User: My target is 3-hydroxyacyl-CoA dehydrogenase from Ascaris lumbricoides, and my starting design is a 94-residue minibinder.

Target: MISAEDTPGFIVNRLLVPYIFEALRMAERGDASMKDIDTAMKLGAGYPMGPFELADYVGLDTTKFIQDGWHEAFPDEALFKPSELLNKLVAEGKYGRKTGQGFYEY

Starting design: QHSVRKLSKETREELKKEIEELIKKYEENPEDESLIEEAIELLEKIYNKFKEKGDPNKLLMADILALTDFGRVFKISLREYINFLRYVLRYLSQ

The predicted pose of the binder on its target:
Amino acid sequence: MISAEDTPGFIVNRLLVPYIFEALRMAERGDASMKDIDTAMKLGAGYPMGPFELADYVGLDTTKFIQDGWHEAFPDEALFKPSELLNKLVAEGKYGRKTGQGFYEY
Amino acid sequence: QHSVRKLSKETREELKKEIEELIKKYEENPEDESLIEEAIELLEKIYNKFKEKGDPNKLLMADILALTDFGRVFKISLREYINFLRYVLRYLSQ
């Protein structure tokens, strides 16, 4: 159970952050390609962007800051375990659209 | 834990006043969707102040970024922005 200590009233963050983590885990496991995951969420669930497109749009450095903040707050929650794929891209300076490279090439 | 970087009392009071003024505008006209951009701009200002001082509450900073960046994509409601600003107001009041 995640502590409610610092999370009153912002439903979207509480749902979207774990959703992005799970998409990262799916790609890391090889369950599906990043492109297929993004397509499935856009076409199947009507999302305005899939999770990898969203991360590239907002920035992988920003996405990592968000994930690290949630992981530090809830270190024993599997939902917020840091992503090796995201960490690798950020360490390589691949931040998404703003750098021309992230999960995708631009 | 050798240092704690916090916003000055002067900066906290300035931000609290801006939040209170925006909440008052919302309470006077809760359907004024133009307040969404004001809320986003204020949250970005708050984030930048926390970042300059190295505020230790990384979850709050992460939540600010997620709300502003995801909110531009997912069309988060004015009420959700206001509710989050009430939470920030409480944080600044401690």

How does the binder sit?

Reply: Its third helix lies across a largely hydrophobic surface. Binder Phe70, Val73 and Phe74 cover a patch around target Leu16 and Leu54, while binder Ala62 and Ala66 rest against target Ile66. From the fourth helix, binder Glu80 hydrogen-bonds to the backbone of target Ile11 and Val12. All structures and effects here come from computation, not experiment.

Each variant is compared with the best design so far, called the template.

User: What do F70Y and I76V do?

Reply: Binder Phe70 touches target Leu16, Ile20, Leu54 and Ile66, and Ile76, in a binder loop, meets target Val12. The pair is predicted to stabilize the complex and enters the template. Both positions keep their partners, and Tyr70 also reaches target Val58. Fuller coverage of the patch may explain the gain, though neither replacement is tested alone.

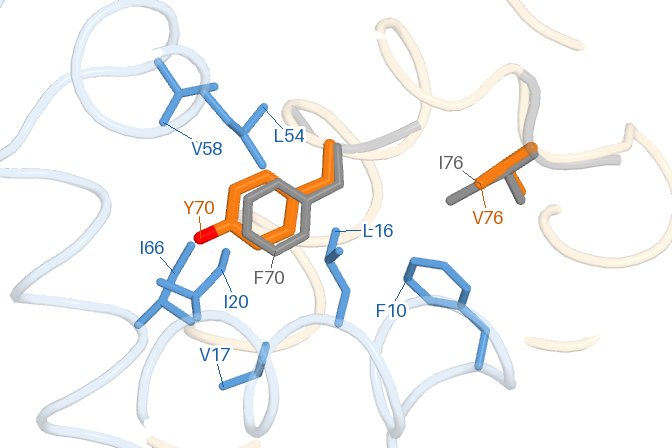
F70Y and I76V, with old side chains gray, new ones orange, and target residues including Leu16, Leu54 and Val58 blue. These views use one predicted model apiece and draw its polar contacts as dashes; the text follows the consensus of the predictions, so the two can differ.

User: What about L65Y with Y70D?

Reply: Binder Leu65 lies against target Phe65 and Ile66, and binder Tyr70 covers the hydrophobic patch. This variant is predicted to destabilize the complex greatly. No reliable binding arrangement emerges, so its contacts are unknown, but burying a carboxylate in place of a ring is probably costly.

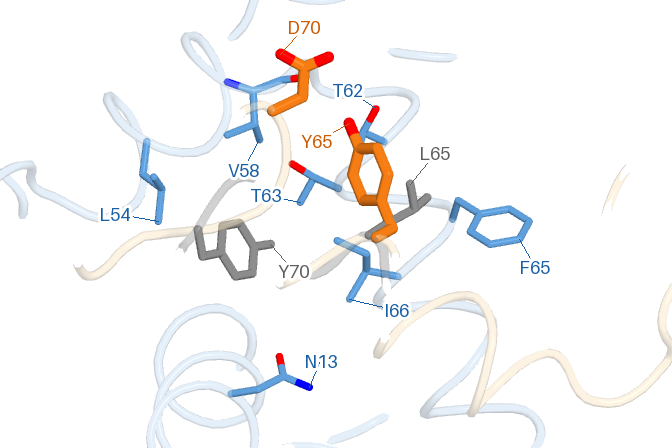
Y70D and L65Y laid onto the earlier design's pose, near target Leu54, Phe65 and Ile66.

User: And Y70N with Y87M?

Reply: Binder Tyr70 spans the same patch, while Tyr87, on the binder's fourth helix, touches target Pro8. A large destabilization is predicted, and the binder again cannot be placed with confidence. Asparagine is neutral, which suggests that losing the ring matters even without added charge.

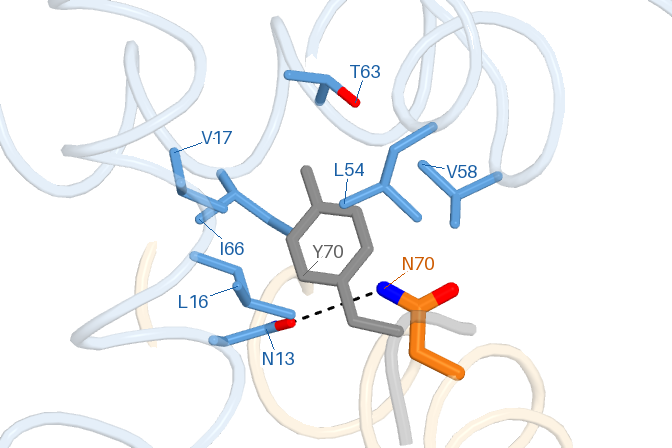
Y70N among target Asn13, Leu16, Leu54 and Ile66.

User: How do A62F, A66D and Y87F fare?

Reply: Both binder alanines face target Ile66, and binder Tyr87 meets target Pro8. Together the replacements are predicted to destabilize the complex severely. The docking is uncertain, but bulk and charge where the helix approaches so closely could push it away.

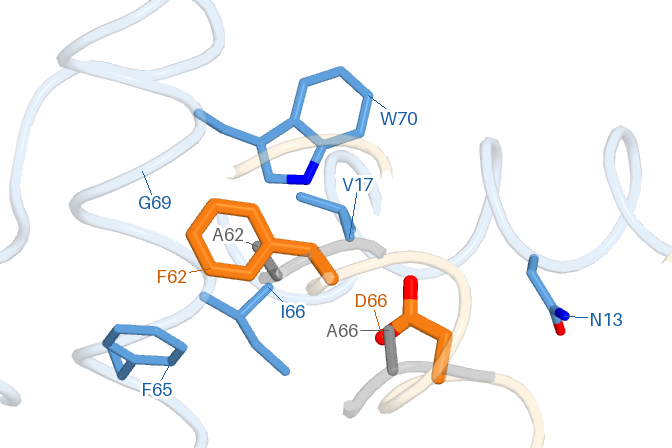
A62F and A66D beside target Asn13, Ile66 and Trp70.

User: What happens with K58D, A62S and Y87F?

Reply: Binder Lys58, Ala62 and Tyr87 touch target Glu72, Ile66 and Pro8, respectively. The prediction is a less stable complex. Binder Ser62 hydrogen-bonds to the backbone of target Phe65 and Ile66, but binder Asp58 only grazes target Gly69, and Phe87 hardly reaches the target proline. An acid near target Glu72 may be repelled.

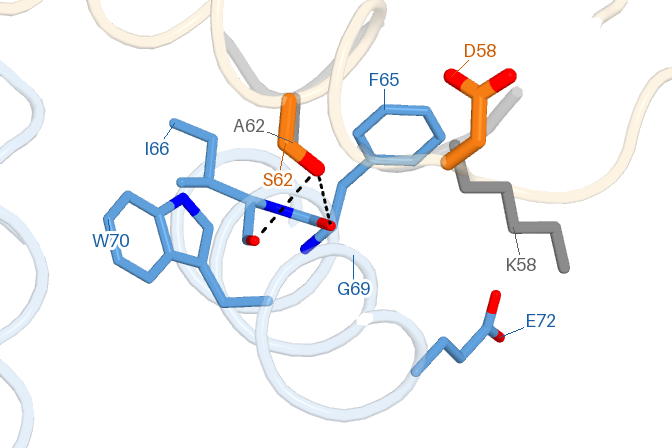
A62S and K58D near target Phe65, Ile66, Gly69 and Glu72.

User: What of L65F, D69Y and Y87W?

Reply: Binder Leu65 contacts target Phe65 and Ile66, while binder Asp69 and Tyr87 meet target Val58 and Pro8. These replacements are predicted to destabilize the complex strongly. Binder Phe65 trades target Ile66 for Thr62, binder Tyr69 adds target Thr62, and binder Trp87 moves to target Asp6. Binder Glu80 loses its bond to target Ile11, so the larger rings may shift the binder's seating.

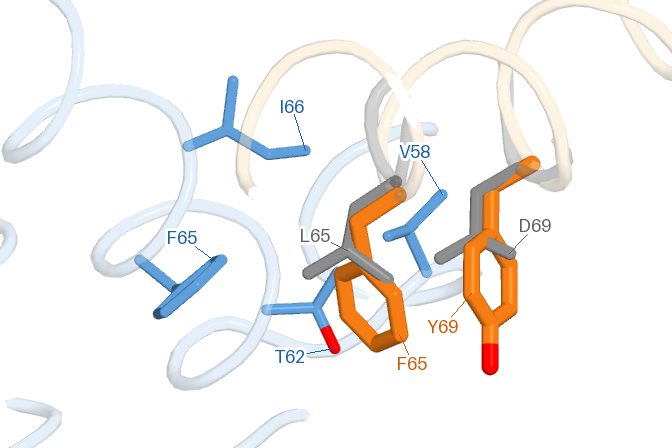
L65F and D69Y with target Val58, Thr62, Phe65 and Ile66.

User: And Y47F plus Y70I?

Reply: Tyr47, on the binder's second helix, leans on target Phe65, and binder Tyr70 occupies the hydrophobic patch. The variant is predicted to destabilize the complex. Binder Phe47 keeps its partner, but binder Ile70 reaches only target Leu16 and Leu54. Hydrophobicity without the ring's reach seems insufficient.

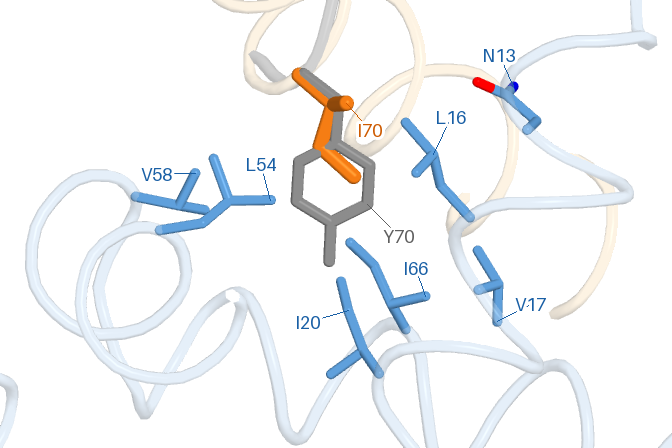
Y70I amid target Leu16, Ile20, Leu54 and Val58.

User: What comes of M61F and D69I?

Reply: Binder Met61 rests on target Phe65, and binder Asp69 on target Val58. A large loss of stability is predicted. Both keep their partners, yet binder Tyr47 leaves target Phe65, and binder Glu80 loses target Phe10 and its bond to Ile11. The new ring may crowd out the binder tyrosine.

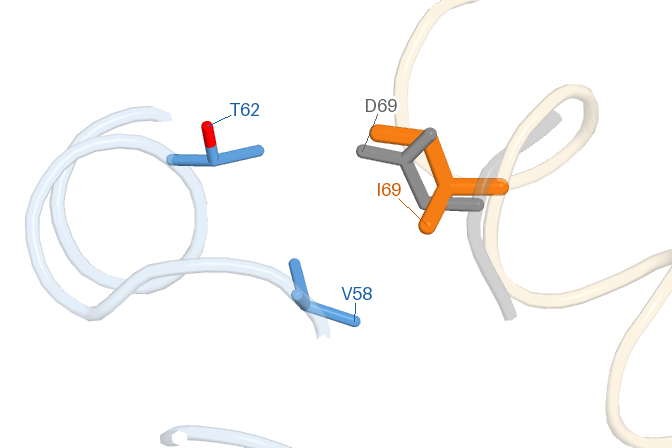
D69I next to target Val58 and Thr62.

User: How about Y47F, N48E and L59K?

Reply: Binder Tyr47 touches target Phe65, binder Asn48 has no lasting contact, and binder Leu59 meets target Trp70 and Ala73. This combination is predicted to stabilize the complex and becomes the template. Binder Lys59 adds target Phe74, while Phe47 and Glu48 gain no partners. Lysine may lay its carbon chain along the rings with its charge in water, though its contribution is not isolated.

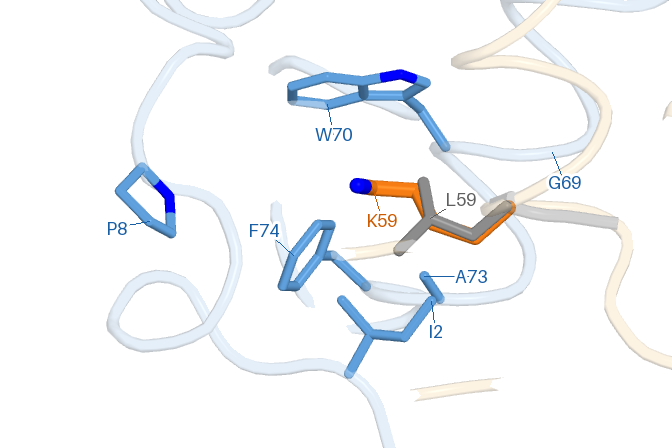
L59K near target Trp70, Ala73 and Phe74.

User: What do D69E and F74M do?

Reply: Binder Asp69 touches target Val58, and binder Phe74 sits among target Leu16, Tyr47, Pro48 and Leu54. Predicted stability is about the same, so the template stays. Binder Glu69 keeps its partner, and Met74 retains all but target Leu54. Flexible, nonpolar methionine appears to be a passable substitute.

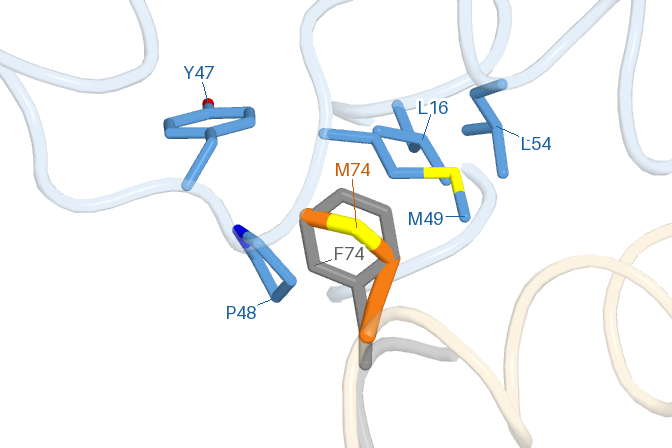
F74M among target Leu16, Tyr47, Pro48 and Leu54.

User: And F74M with L67Y and R90K?

Reply: Binder Phe74 has those same neighbors, binder Leu67 makes a backbone hydrogen bond with target Asn13, and binder Arg90 has no steady partner. Essentially no change is predicted, and the template is kept. Binder Tyr67 meets target Phe10 and Val12, while binder Met74 holds only target Leu16 and Leu54. Gains and losses may cancel.

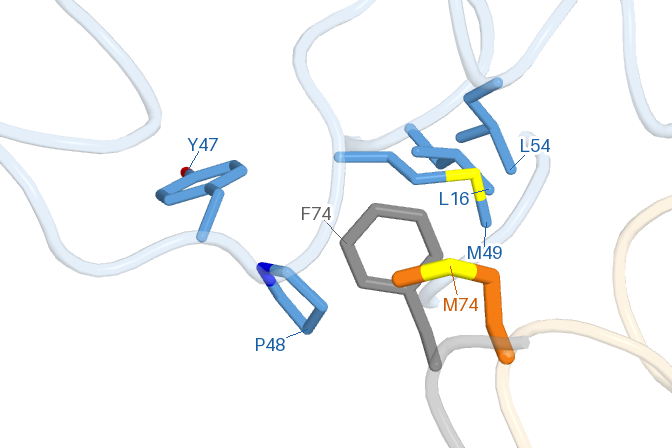
F74M with target Leu16, Pro48, Met49 and Leu54.

User: What about K58R, D69E and Y87R?

Reply: Binder Lys58 touches target Glu72, binder Asp69 meets target Val58, and binder Tyr87 now lies on target Thr7 and Phe10. The set is predicted to stabilize the complex and is carried forward. Binder Arg58 forms a salt bridge with target Glu72 and leans on target Phe65, binder Glu69 adds target Thr62, and binder Arg87 merely brushes target Phe10. Arginine's reach at position 58 is a plausible contributor.

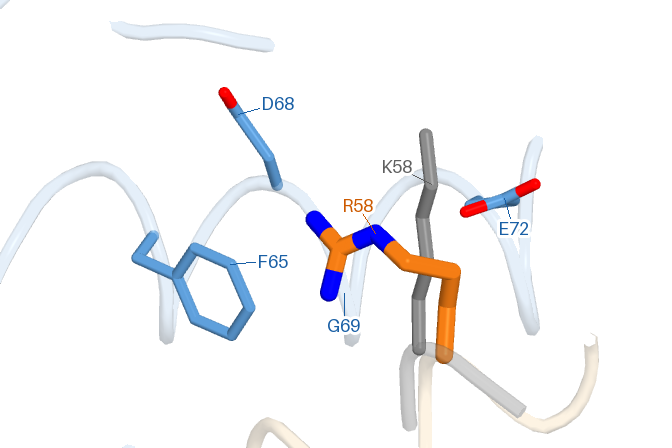
K58R beside target Phe65, Asp68 and Glu72.

User: How do F47I and R87I fare?

Reply: Binder Phe47 rests on target Phe65, and binder Arg87 skims target Phe10. The pair is expected to destabilize the complex. Binder Ile87 finds target Thr7, but binder Ile47 has no persistent contact, probably because it is too short to reach the target's ring.

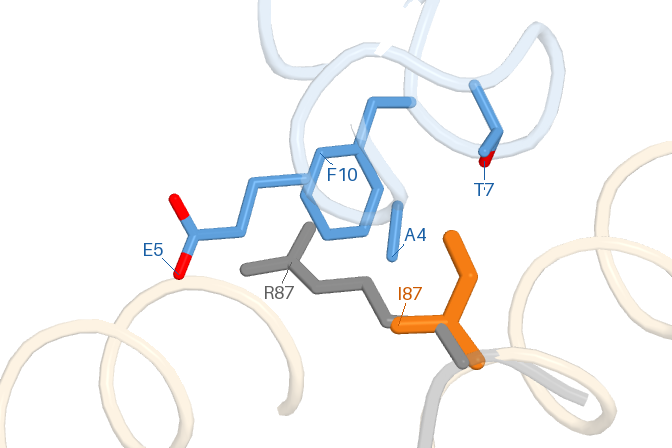
R87I near target Thr7 and Phe10.

User: What of R58P, K59R and V73I?

Reply: Binder Arg58 pairs with target Glu72, binder Lys59 lies along target Trp70, Ala73 and Phe74, and binder Val73 meets target Pro48, Met49, Leu54 and Tyr57. Destabilization is predicted. The salt bridge disappears, binder Arg59 leaves the aromatic rings for target Pro8, and binder Ile73 loses target Met49. Any of these losses could contribute.

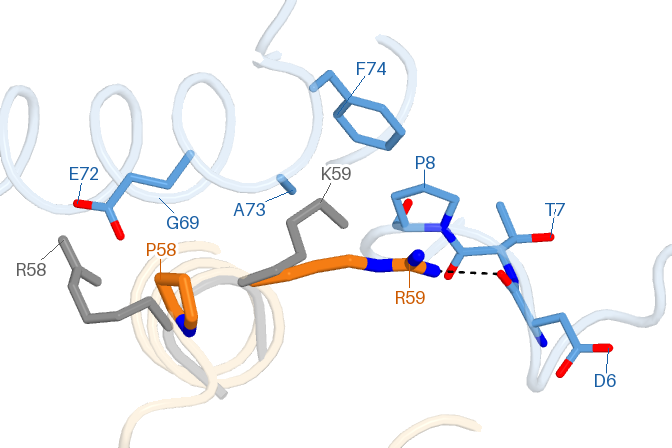
K59R and R58P with target Pro8, Glu72, Ala73 and Phe74.

User: And R58K, L65M and A66E?

Reply: Binder Arg58 bridges to target Glu72, binder Leu65 contacts target Thr62, Phe65 and Ile66, and binder Ala66 nestles against target Asn13 and Ile66. The variant is predicted to destabilize the complex sharply. Binder Met65 keeps its partners, but Lys58 lacks the salt bridge. Binder Glu66 hydrogen-bonds to target Asn13 and Trp70, while binder Asp63 loses its bond to that tryptophan. The new bonds may not repay the cost of burying a charge.

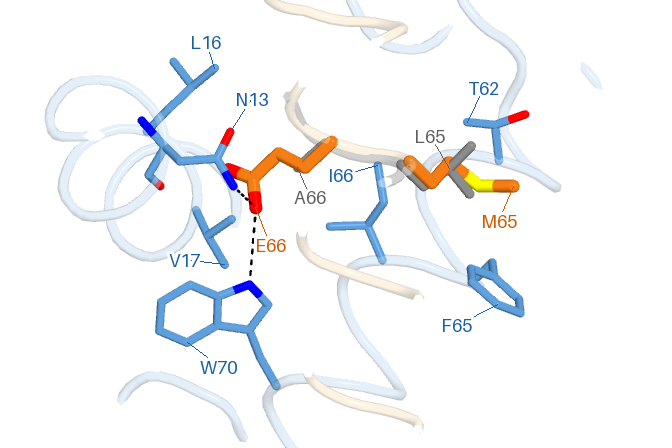
A66E and L65M near target Asn13, Phe65, Ile66 and Trp70.

User: What happens with D63E, L67S and Y70F?

Reply: Binder Asp63 touches target Phe10 and bonds to target Trp70, binder Leu67 grazes target Phe10 and Asn13, and binder Tyr70 reaches target Asn13 as well as the hydrophobic patch. The complex is predicted to lose stability. Binder Glu63 touches the tryptophan without that bond, Ser67 meets target Phe10, and binder Phe70 loses target Asn13. Aspartate's length and tyrosine's hydroxyl may both matter.

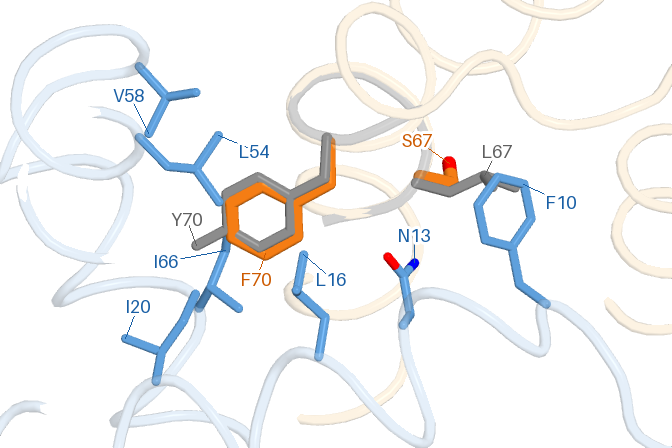
Y70F and L67S among target Phe10, Asn13, Leu16 and Leu54.

User: How about D63N, A66L and V76I?

Reply: Binder Asp63 bonds to target Trp70, binder Ala66 faces target Asn13 and Ile66, and binder Val76 touches target Val12. These replacements are predicted to destabilize the complex greatly. Binder Asn63 bonds to target Asn13 and Trp70, and Leu66 keeps the alanine's partners, but binder Ile76 disengages and Glu80 loses its bond to target Ile11. Leucine may wedge the surfaces apart.

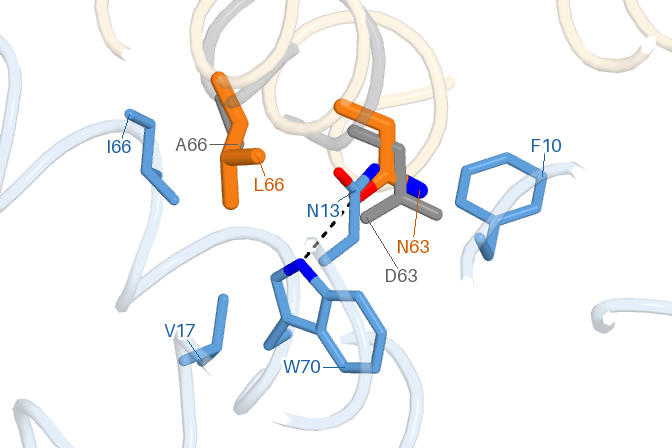
A66L and D63N beside target Asn13, Ile66 and Trp70.

User: What do K59E, E69R and E80S do?

Reply: Binder Lys59 lies along target Trp70, Ala73 and Phe74, binder Glu69 meets target Val58 and Thr62, and binder Glu80 grips the target backbone at Ile11 and Val12. Strong destabilization is predicted. Binder Glu59 gains a salt bridge with target Arg14, and binder Arg69 bonds to target Thr62, but binder Ser80 only skims target Gly9. Losing the backbone bonds likely outweighs the gains.

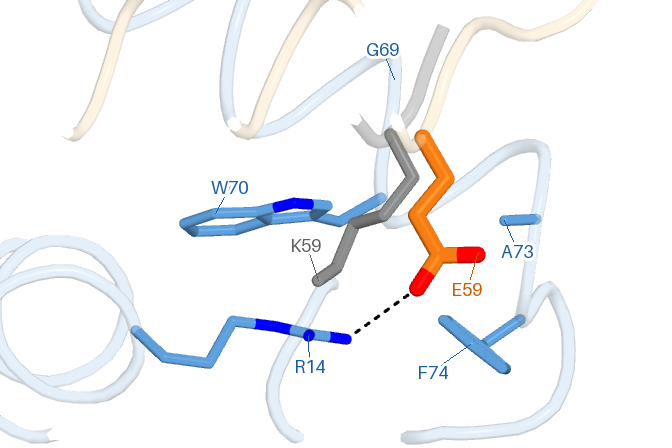
K59E with target Arg14, Trp70 and Phe74.

User: And Y70I, S77P and R90E?

Reply: Binder Tyr70 fills the hydrophobic patch, Ser77 in the binder's loop has no regular partner, and binder Arg90 just reaches target Asp6. The prediction is a much less stable complex. Binder Ile70 touches only target Val12, Leu16 and Leu54, while binder Pro77 and Glu90 make no steady contact. Isoleucine again seems to underfill the patch, and proline may strain the loop.

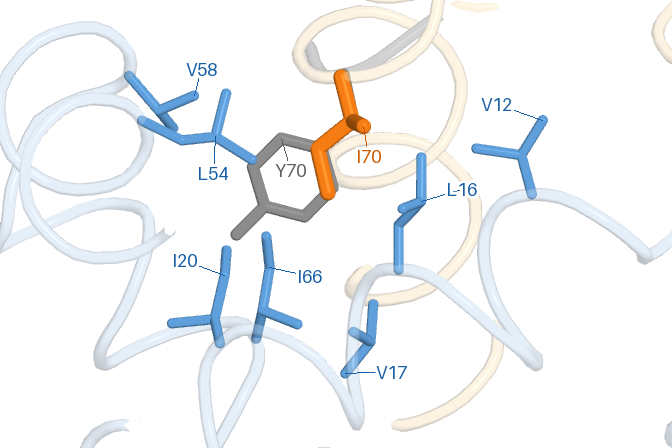
Y70I among target Val12, Leu16, Ile20 and Leu54.

User: Which design comes out best, and what does this target want?

Reply: The best carries Y47F, N48E, K58R, L59K, D69E, F70Y, I76V and Y87R, which together are predicted to stabilize the complex greatly over the start, with a confidently modelled interface.

Final design: QHSVRKLSKETREELKKEIEELIKKYEENPEDESLIEEAIELLEKIFEKFKEKGDPNRKLMADILALTEYGRVFKVSLREYINFLRRVLRYLSQ

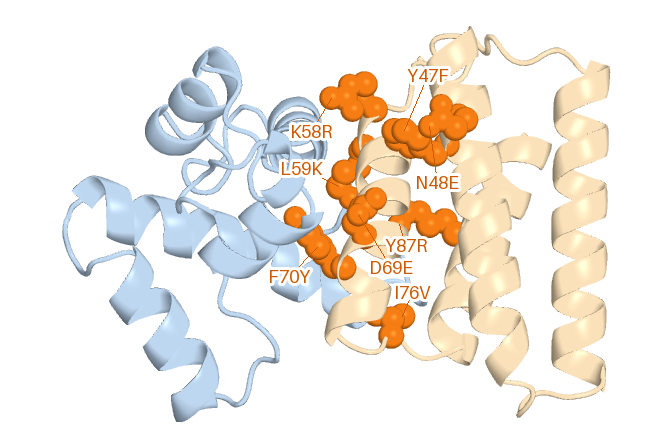
The final complex, with the target pale blue, the binder pale orange, and side chains that differ from the start as orange spheres.

Since every variant combines replacements, the preferences at single positions are inferences. The predictions favor tyrosine at binder position 70, covering the patch around target Leu16 and Leu54, supported by nonpolar side chains at binder positions 73, 74 and 76. They favor small alanines at binder positions 62 and 66, leucine at 65, and an aromatic ring at 47 against target Phe65.

Around this core, they favor binder Arg58 pairing with target Glu72, Lys59 lying along target Trp70 and Phe74, Asp63 bonding to target Trp70, an acid at binder position 69, and Glu80 holding the target backbone. They disfavor small or nonaromatic residues at binder position 70, bulk or charge at 66, rings at 65, aspartate or proline at 58, and shortening Glu80, even when the variant gains new hydrogen bonds.